# Tuning a nanobody against an OmpR/PhoB-type domain

The target is an OmpR/PhoB-type domain-containing protein from Micromonospora, and the sequence used may be just one domain of it. The site spans a loop, the helix that follows it, and a hairpin and tail near the C-terminus. The binder is a 117-residue nanobody.

Target sequence: MALGRLVVDQQRQQVSWAGQVLPLTRLERDVLAALASPPLRVWTYQQLYERVWGADYLEDAAAVRSTVKRLRAKLRDANATVAVESARGVGYSLVDANSHGRH

Starting nanobody: QVQLQESGGGLVQAGGSLRLSCKASGITVSGYLMTWYRQAPGKERELVALILTNGRTYTVDSVKGRFTISRDNVQNTVYLEMNNLKPEDTAVYYCNAQDRRGILEYWGQGTQVTVSS

Backbone model:
Amino acid sequence: MALGRLVVDQQRQQVSWAGQVLPLTRLERDVLAALASPPLRVWTYQQLYERVWGADYLEDAAAVRSTVKRLRAKLRDANATVAVESARGVGYSLVDANSHGRH
Amino acid sequence: QVQLQESGGGLVQAGGSLRLSCKASGITVSGYLMTWYRQAPGKERELVALILTNGRTYTVDSVKGRFTISRDNVQNTVYLEMNNLKPEDTAVYYCNAQDRRGILEYWGQGTQVTVSS
Repeated sequence: MALGRLVVDQQRQQVSWAGQVLPLTRLERDVLAALASPPLRVWTYQQLYERVWGADYLEDAAAVRSTVKRLRAKLRDANATVAVESARGVGYSLVDANSHGRH
Repeated sequence: QVQLQESGGGLVQAGGSLRLSCKASGITVSGYLMTWYRQAPGKERELVALILTNGRTYTVDSVKGRFTISRDNVQNTVYLEMNNLKPEDTAVYYCNAQDRRGILEYWGQGTQVTVSS
């Protein structure tokens, strides 16, 4: 799965940007892989939590938010032009930051 | 069989208004996350607005104050009221439905909106 120069390799459990493997923890990789499957679509806090943490969502998005915060920092450090966009109170989507005009 | 049928698109002058409709069959719109996306030529699809099962709404900043999503549970229809339209709103608009877990997902065929300057 790819958006821009982002490549998700589920078999190797790796995500790369522009040919460089990103230094993601397991949770960060799994959140990014979920958002990329598919990109450009809203993923709710519940959907992300249940898919990545494998447990029932108890109406507390703190784990998802914390993981996304760290993921955003790592995408920024890699100069990635994809971004995790917030839908406040709802969830997240993976977007191409250049085509959406957001930074 | 689930179907989402968009309507209400067309050509409109800048500053004008349109109301898009998404009539659903095979699902009840109040039980699904209902979302409008749009895709302009040469651009990727983007979120416009959504309405949660509990009736709360979200709109993206670029259309906030101009677009309003709503739901009519009797007609099983979701609407996008678009006011003060701008040429950059020109796109095909798609209705999307997702169940709570995001496992079931349905798309409409899209309706074209063209805003002339």

All structures here are computed, as are the effects on binding, and none has been checked by experiment. Numbering runs sequentially along each chain, with no antibody scheme applied. Every swap is in the nanobody, and each mutant is built from and compared with the best design so far, called the working design.

## CDR3 between the target's loop and helix

The first mutant combines R100Y and G102D. In CDR3, R100 rests against target Q46, while the backbone of G102 hydrogen-bonds to target R41. The predicted outcome is a large loss of binding. No reliable bound structure emerges, and this mutant alone cannot tell us which swap is responsible.

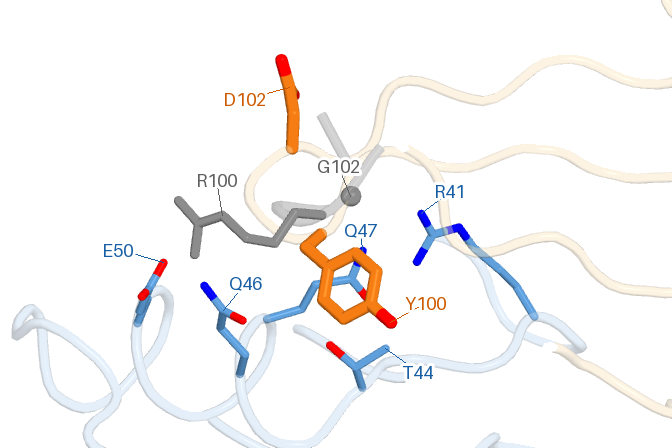
R100Y and G102D near target R41, Q46 and Q47, with old side chains in gray, new ones in orange and target residues in blue. The close-ups each come from a single predicted structure, whose polar contacts are dashed; only those that persist from model to model count as bonds in the text.

Next, R100Y alone replaces the arginine lying against target Q46. With this swap, binding is expected to stay about the same. The tyrosine only grazes target T44, Q46, Q47 and E50. Binder R45 gains a hydrogen bond to the backbone of target L40, while binder Q98 loses one to target Q47. The swap is not kept, but its mildness points to G102D as the likely trouble in the pair.

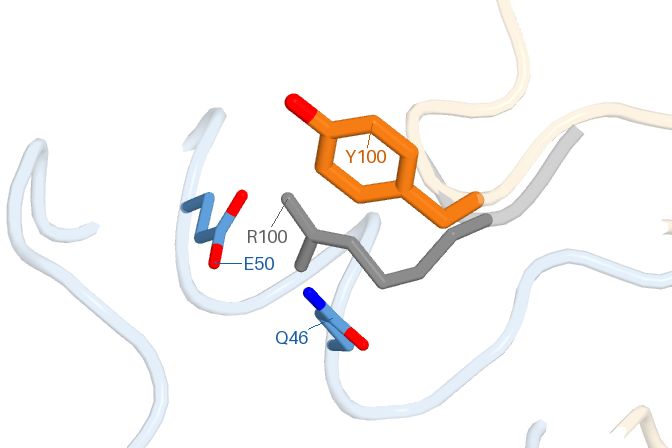
R100Y beside target Q46 and E50.

G102E puts a glutamate in place of the glycine whose backbone bonds to target R41. This mutant is modeled as a far weaker binder than the working design, with no dependable pose. An acid near an arginine looks attractive, but the loop may need glycine's small size or unusual backbone freedom.

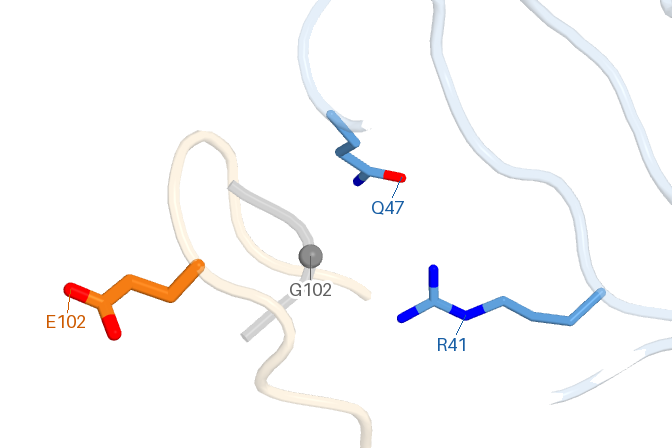
G102E laid onto the earlier pose, near target R41 and Q47.

## CDR2 at target V42 and V90, and the CDR3 turn

L50Q and L52R change two CDR2 leucines together. L50 sits against target V42 and V90, and L52 against V90. Predicted affinity is far lower than the working design's, and the model finds no convincing complex. Polar side chains probably make poor partners for these valines, although the two swaps cannot be judged separately.

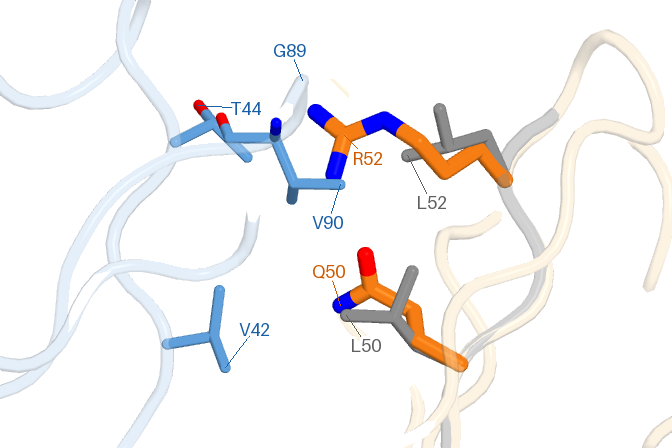
L50Q and L52R laid onto the earlier pose, near target V42, T44, G89 and V90.

G102Q tries a neutral amide in place of the glycine that bonds to target R41. Should the binder carry it, affinity is predicted to fall. The glutamine lies against target W43 and Q47, but the backbone bond to R41 disappears, as do binder Q98's hydrogen bonds to target R41 and Q47. Even an uncharged side chain seems to disturb the surrounding network.

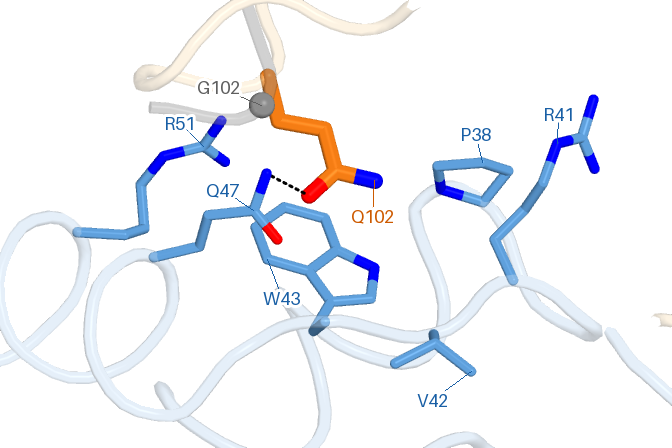
G102Q among target R41, W43, Q47 and R51.

R101S shortens a CDR3 residue that only brushes target Q47 and E50. The computed result is a gain in binding, and this mutant becomes the working design. Serine makes light contact with target W43 and Q47. Farther off, framework residue E44 now leans on target D96 and hydrogen-bonds to its backbone. Shedding a bulky cation that contributed little contact may let the nanobody settle better against a site bearing arginines of its own.

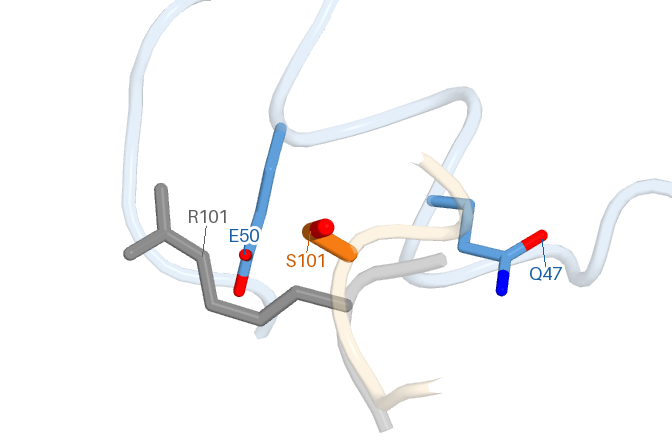
R101S near target Q47 and E50.

L50M replaces the leucine against target V42 and V90 with another hydrophobic residue. If it is introduced, binding is expected to weaken sharply, and no trustworthy pose is found. Hydrophobicity alone appears insufficient: the flexible, unbranched methionine may fit the valines less well than a compact, branched side chain.

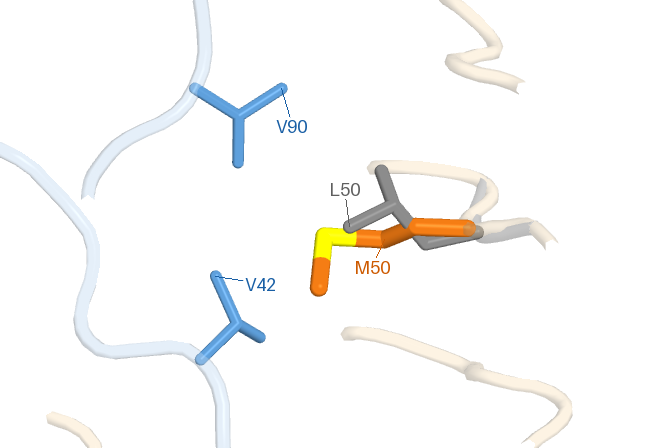
L50M laid onto the earlier pose, beside target V42 and V90.

The next mutant pairs L50I, at the same valine contact, with N54D, at a CDR2 position that has no lasting contact with the target. It is predicted to bind more strongly than the working design, so both swaps are carried forward. I50 still meets target V42 and V90, and D54 still has no steady partner. Binder R100 gains a hydrogen bond to target Q46, while binder E44 loses its bond to the target D96 backbone. Isoleucine appears to suit the patch, but neither swap can be credited alone.

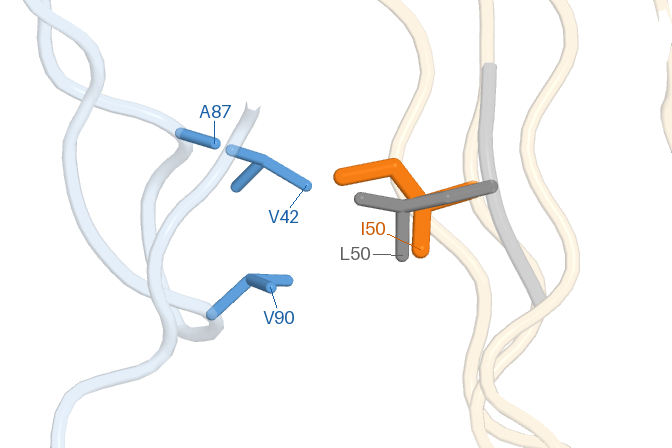
L50I beside target V42, A87 and V90.

G102L places a hydrophobic side chain on the glycine whose backbone meets target R41. Modeled affinity is much lower than the working design's, and the complex has no well-defined pose. Acidic, neutral polar and hydrophobic replacements have all fared poorly, suggesting that size or backbone shape matters more here than charge.

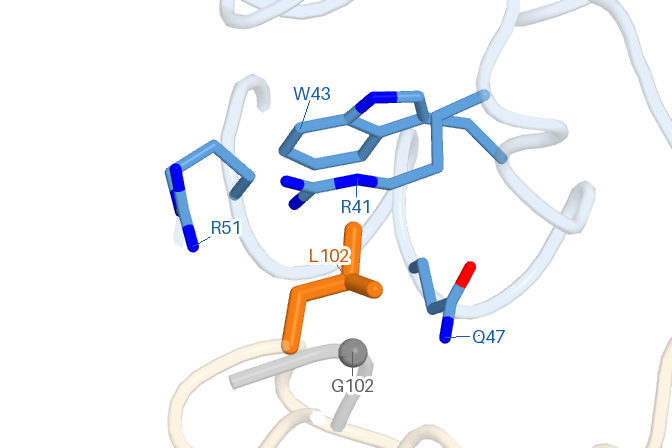
G102L among target R41, W43, Q47 and R51.

I50N exchanges the isoleucine on target V42 and V90 for a polar residue of roughly similar size. With asparagine there, affinity is expected to drop steeply, and no credible binding mode remains. The likely cost is burying an amide against valine side chains, which offer it no hydrogen bonds.

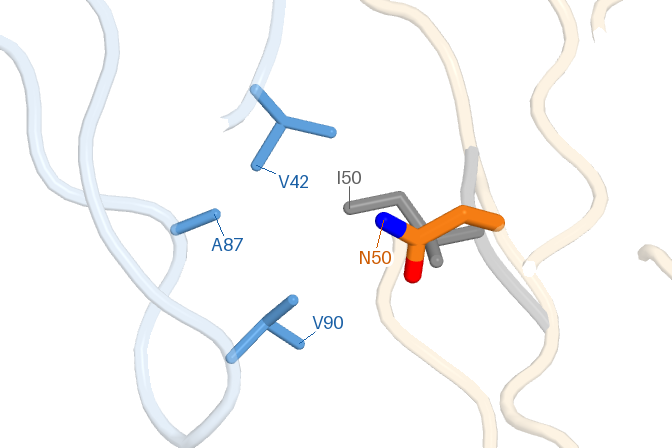
I50N laid onto the earlier pose, near target V42, A87 and V90.

## CDR3 around target R41 and R51

I103L moves the branch point of a CDR3 side chain that has no steady target contact. The predicted outcome is a gain in binding, and the swap joins the working design. L103 just reaches target R51. The backbone of binder R100 gains a hydrogen bond to target Q46, while binder L52 leaves target V90. So faint a new contact hardly explains the gain, which may reflect a small shift of the loop.

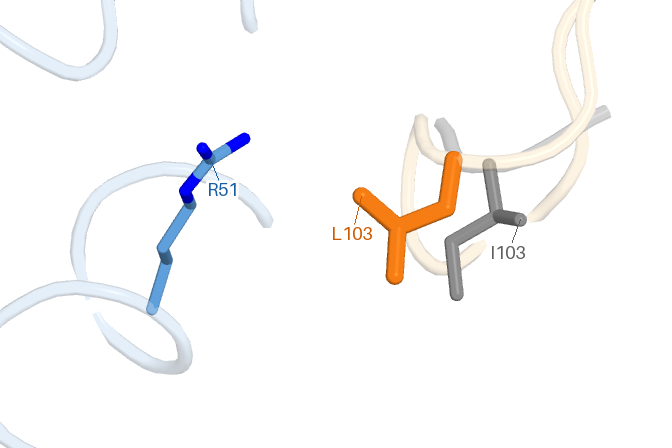
I103L next to target R51.

Q98N shortens a well-connected CDR3 residue by one carbon. Q98 lies against target R41 and hydrogen-bonds to target R41, Q47 and the backbone of V42. With this swap, binding is predicted to weaken. Asparagine keeps the bonds to R41 and Q47 but loses both the packing on R41 and the bond to V42. The amide apparently needs glutamine's reach.

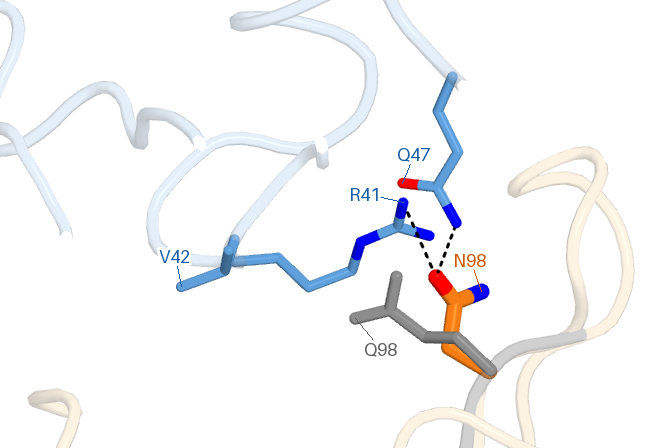
Q98N among target R41, V42 and Q47.

E105D also removes one carbon, from a CDR3 glutamate that rests on target R41 and forms a salt bridge with it. This mutant is computed to be a stronger binder and becomes the working design. Aspartate keeps both interactions. Binder L103 now packs against target W43 and R51, and framework residue W107 against target R41. The shorter acid may draw this side of the loop closer while preserving the charge pair.

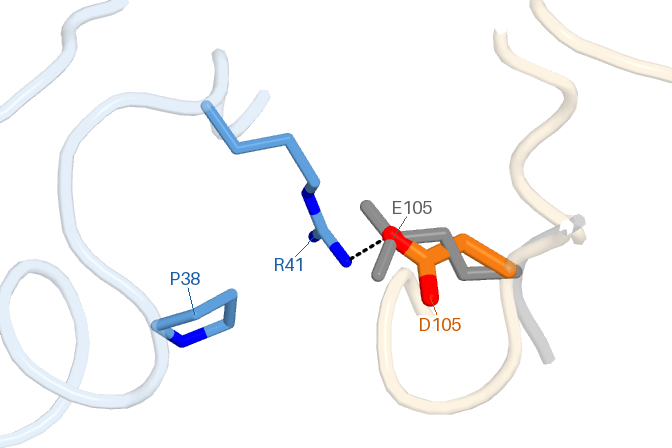
E105D beside target P38 and R41.

## CDR3 along the helix at target Q46, Q47 and E50

Q98E and S101R come together. Q98 lies on target R41 and hydrogen-bonds to target Q47 and the V42 backbone, while S101 lightly touches target W43 and Q47. Predicted affinity is far below the working design's, with no reliable pose. Glutamate normally cannot donate hydrogen bonds as glutamine does, which could matter beside a backbone carbonyl, but the arginine may also contribute.

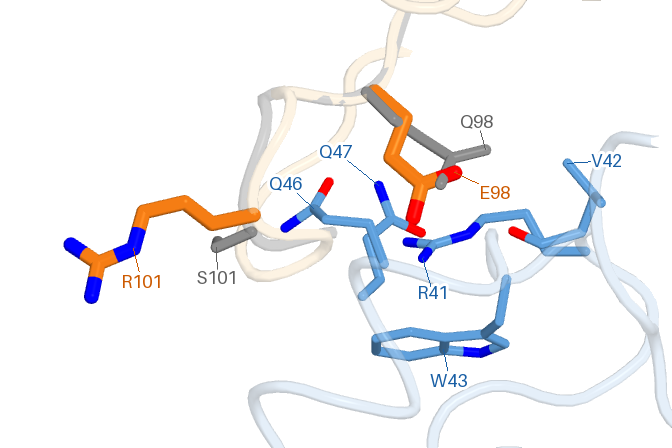
Q98E and S101R laid onto the earlier pose, near target R41, V42, W43 and Q47.

S101R alone restores the starting arginine where serine skims target W43 and Q47. Should the binder carry it, affinity is expected to fall. The arginine only brushes target Q47 and E50. Binder Q98 loses its bond to target Q47, the R100 backbone its bond to target Q46, and L103 its packing on target W43. A long side chain here seems to unsettle its neighbors. The loss is milder than in the double mutant, so Q98E probably added harm there.

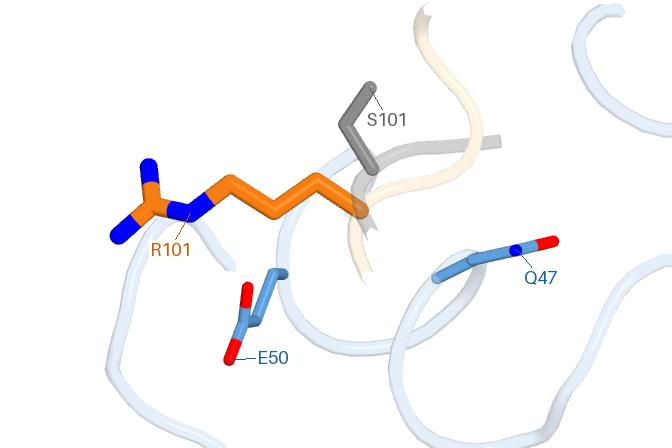
S101R near target Q47 and E50.

R100I replaces an arginine that by now packs against target Q46, forms a salt bridge with target E50, and bonds through its backbone to target Q46 and Q47. The modeled outcome is a loss of binding. Isoleucine keeps only the backbone bond to Q47. Binder L103 also leaves target W43 and R51, and D105 stops packing on target R41. Tyrosine was tolerated here when R100 had fewer contacts, so the cost may reflect the arginine's larger role now, or isoleucine's branching close to the backbone.

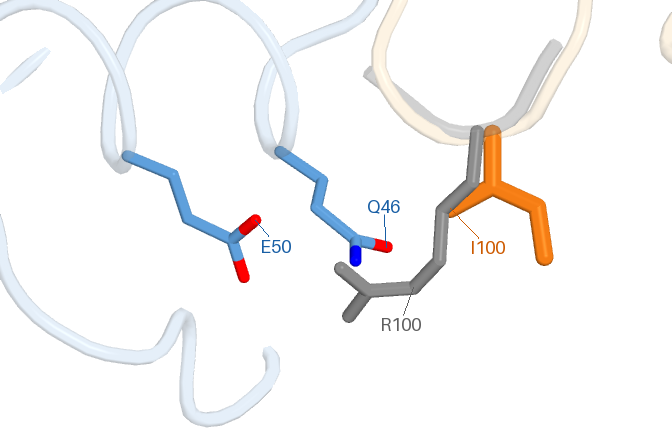
R100I beside target Q46 and E50.

S101T adds a methyl group to the serine that grazes target W43 and Q47. If it is introduced, predicted binding stays about the same. Threonine makes the same light contacts, although the R100 backbone loses its bond to target Q46. Either small side chain seems acceptable, and the working design keeps serine.

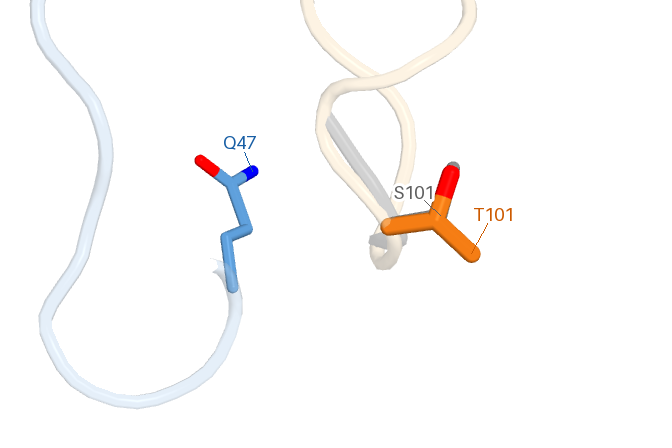
S101T near target Q47.

## The whole interface

The best design overall carries L50I, N54D, R101S, I103L and E105D. It is predicted to bind far better than the starting nanobody, and its interface is modeled with confidence.

Final nanobody: QVQLQESGGGLVQAGGSLRLSCKASGITVSGYLMTWYRQAPGKERELVAIILTDGRTYTVDSVKGRFTISRDNVQNTVYLEMNNLKPEDTAVYYCNAQDRSGLLDYWGQGTQVTVSS

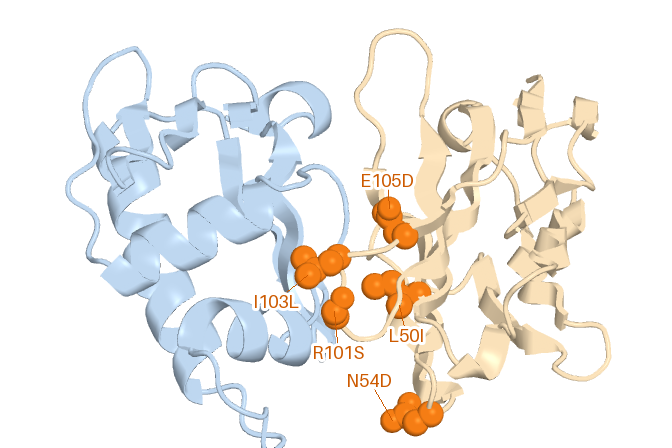
The final complex, with the target in pale blue, the binder in pale orange and side chains that differ from the start as orange spheres.

The predictions favor a binder that surrounds target R41. Binder Y37, Q98, D105 and W107 pack against it, D105 supplies a salt bridge, and the G102 backbone adds a hydrogen bond. They favor a short acid at 105, glycine at 102, and glutamine at 98, long enough to link the target V42 backbone with Q47.

At target V42 and V90, the models prefer a branched hydrophobic residue at binder position 50, isoleucine or leucine, with binder Y58 covering nearby target A87, R88 and V90. Along the helix, they favor arginine at 100 for target Q46 and E50, a small serine or threonine at 101, and leucine at 103 against target W43 and R51. The value of D54 on its own is unresolved.

The changes to avoid, on these predictions, are adding a side chain at 102, placing methionine or a polar residue at 50, shortening Q98 or probably making it acidic, putting isoleucine at 100, and returning arginine to 101.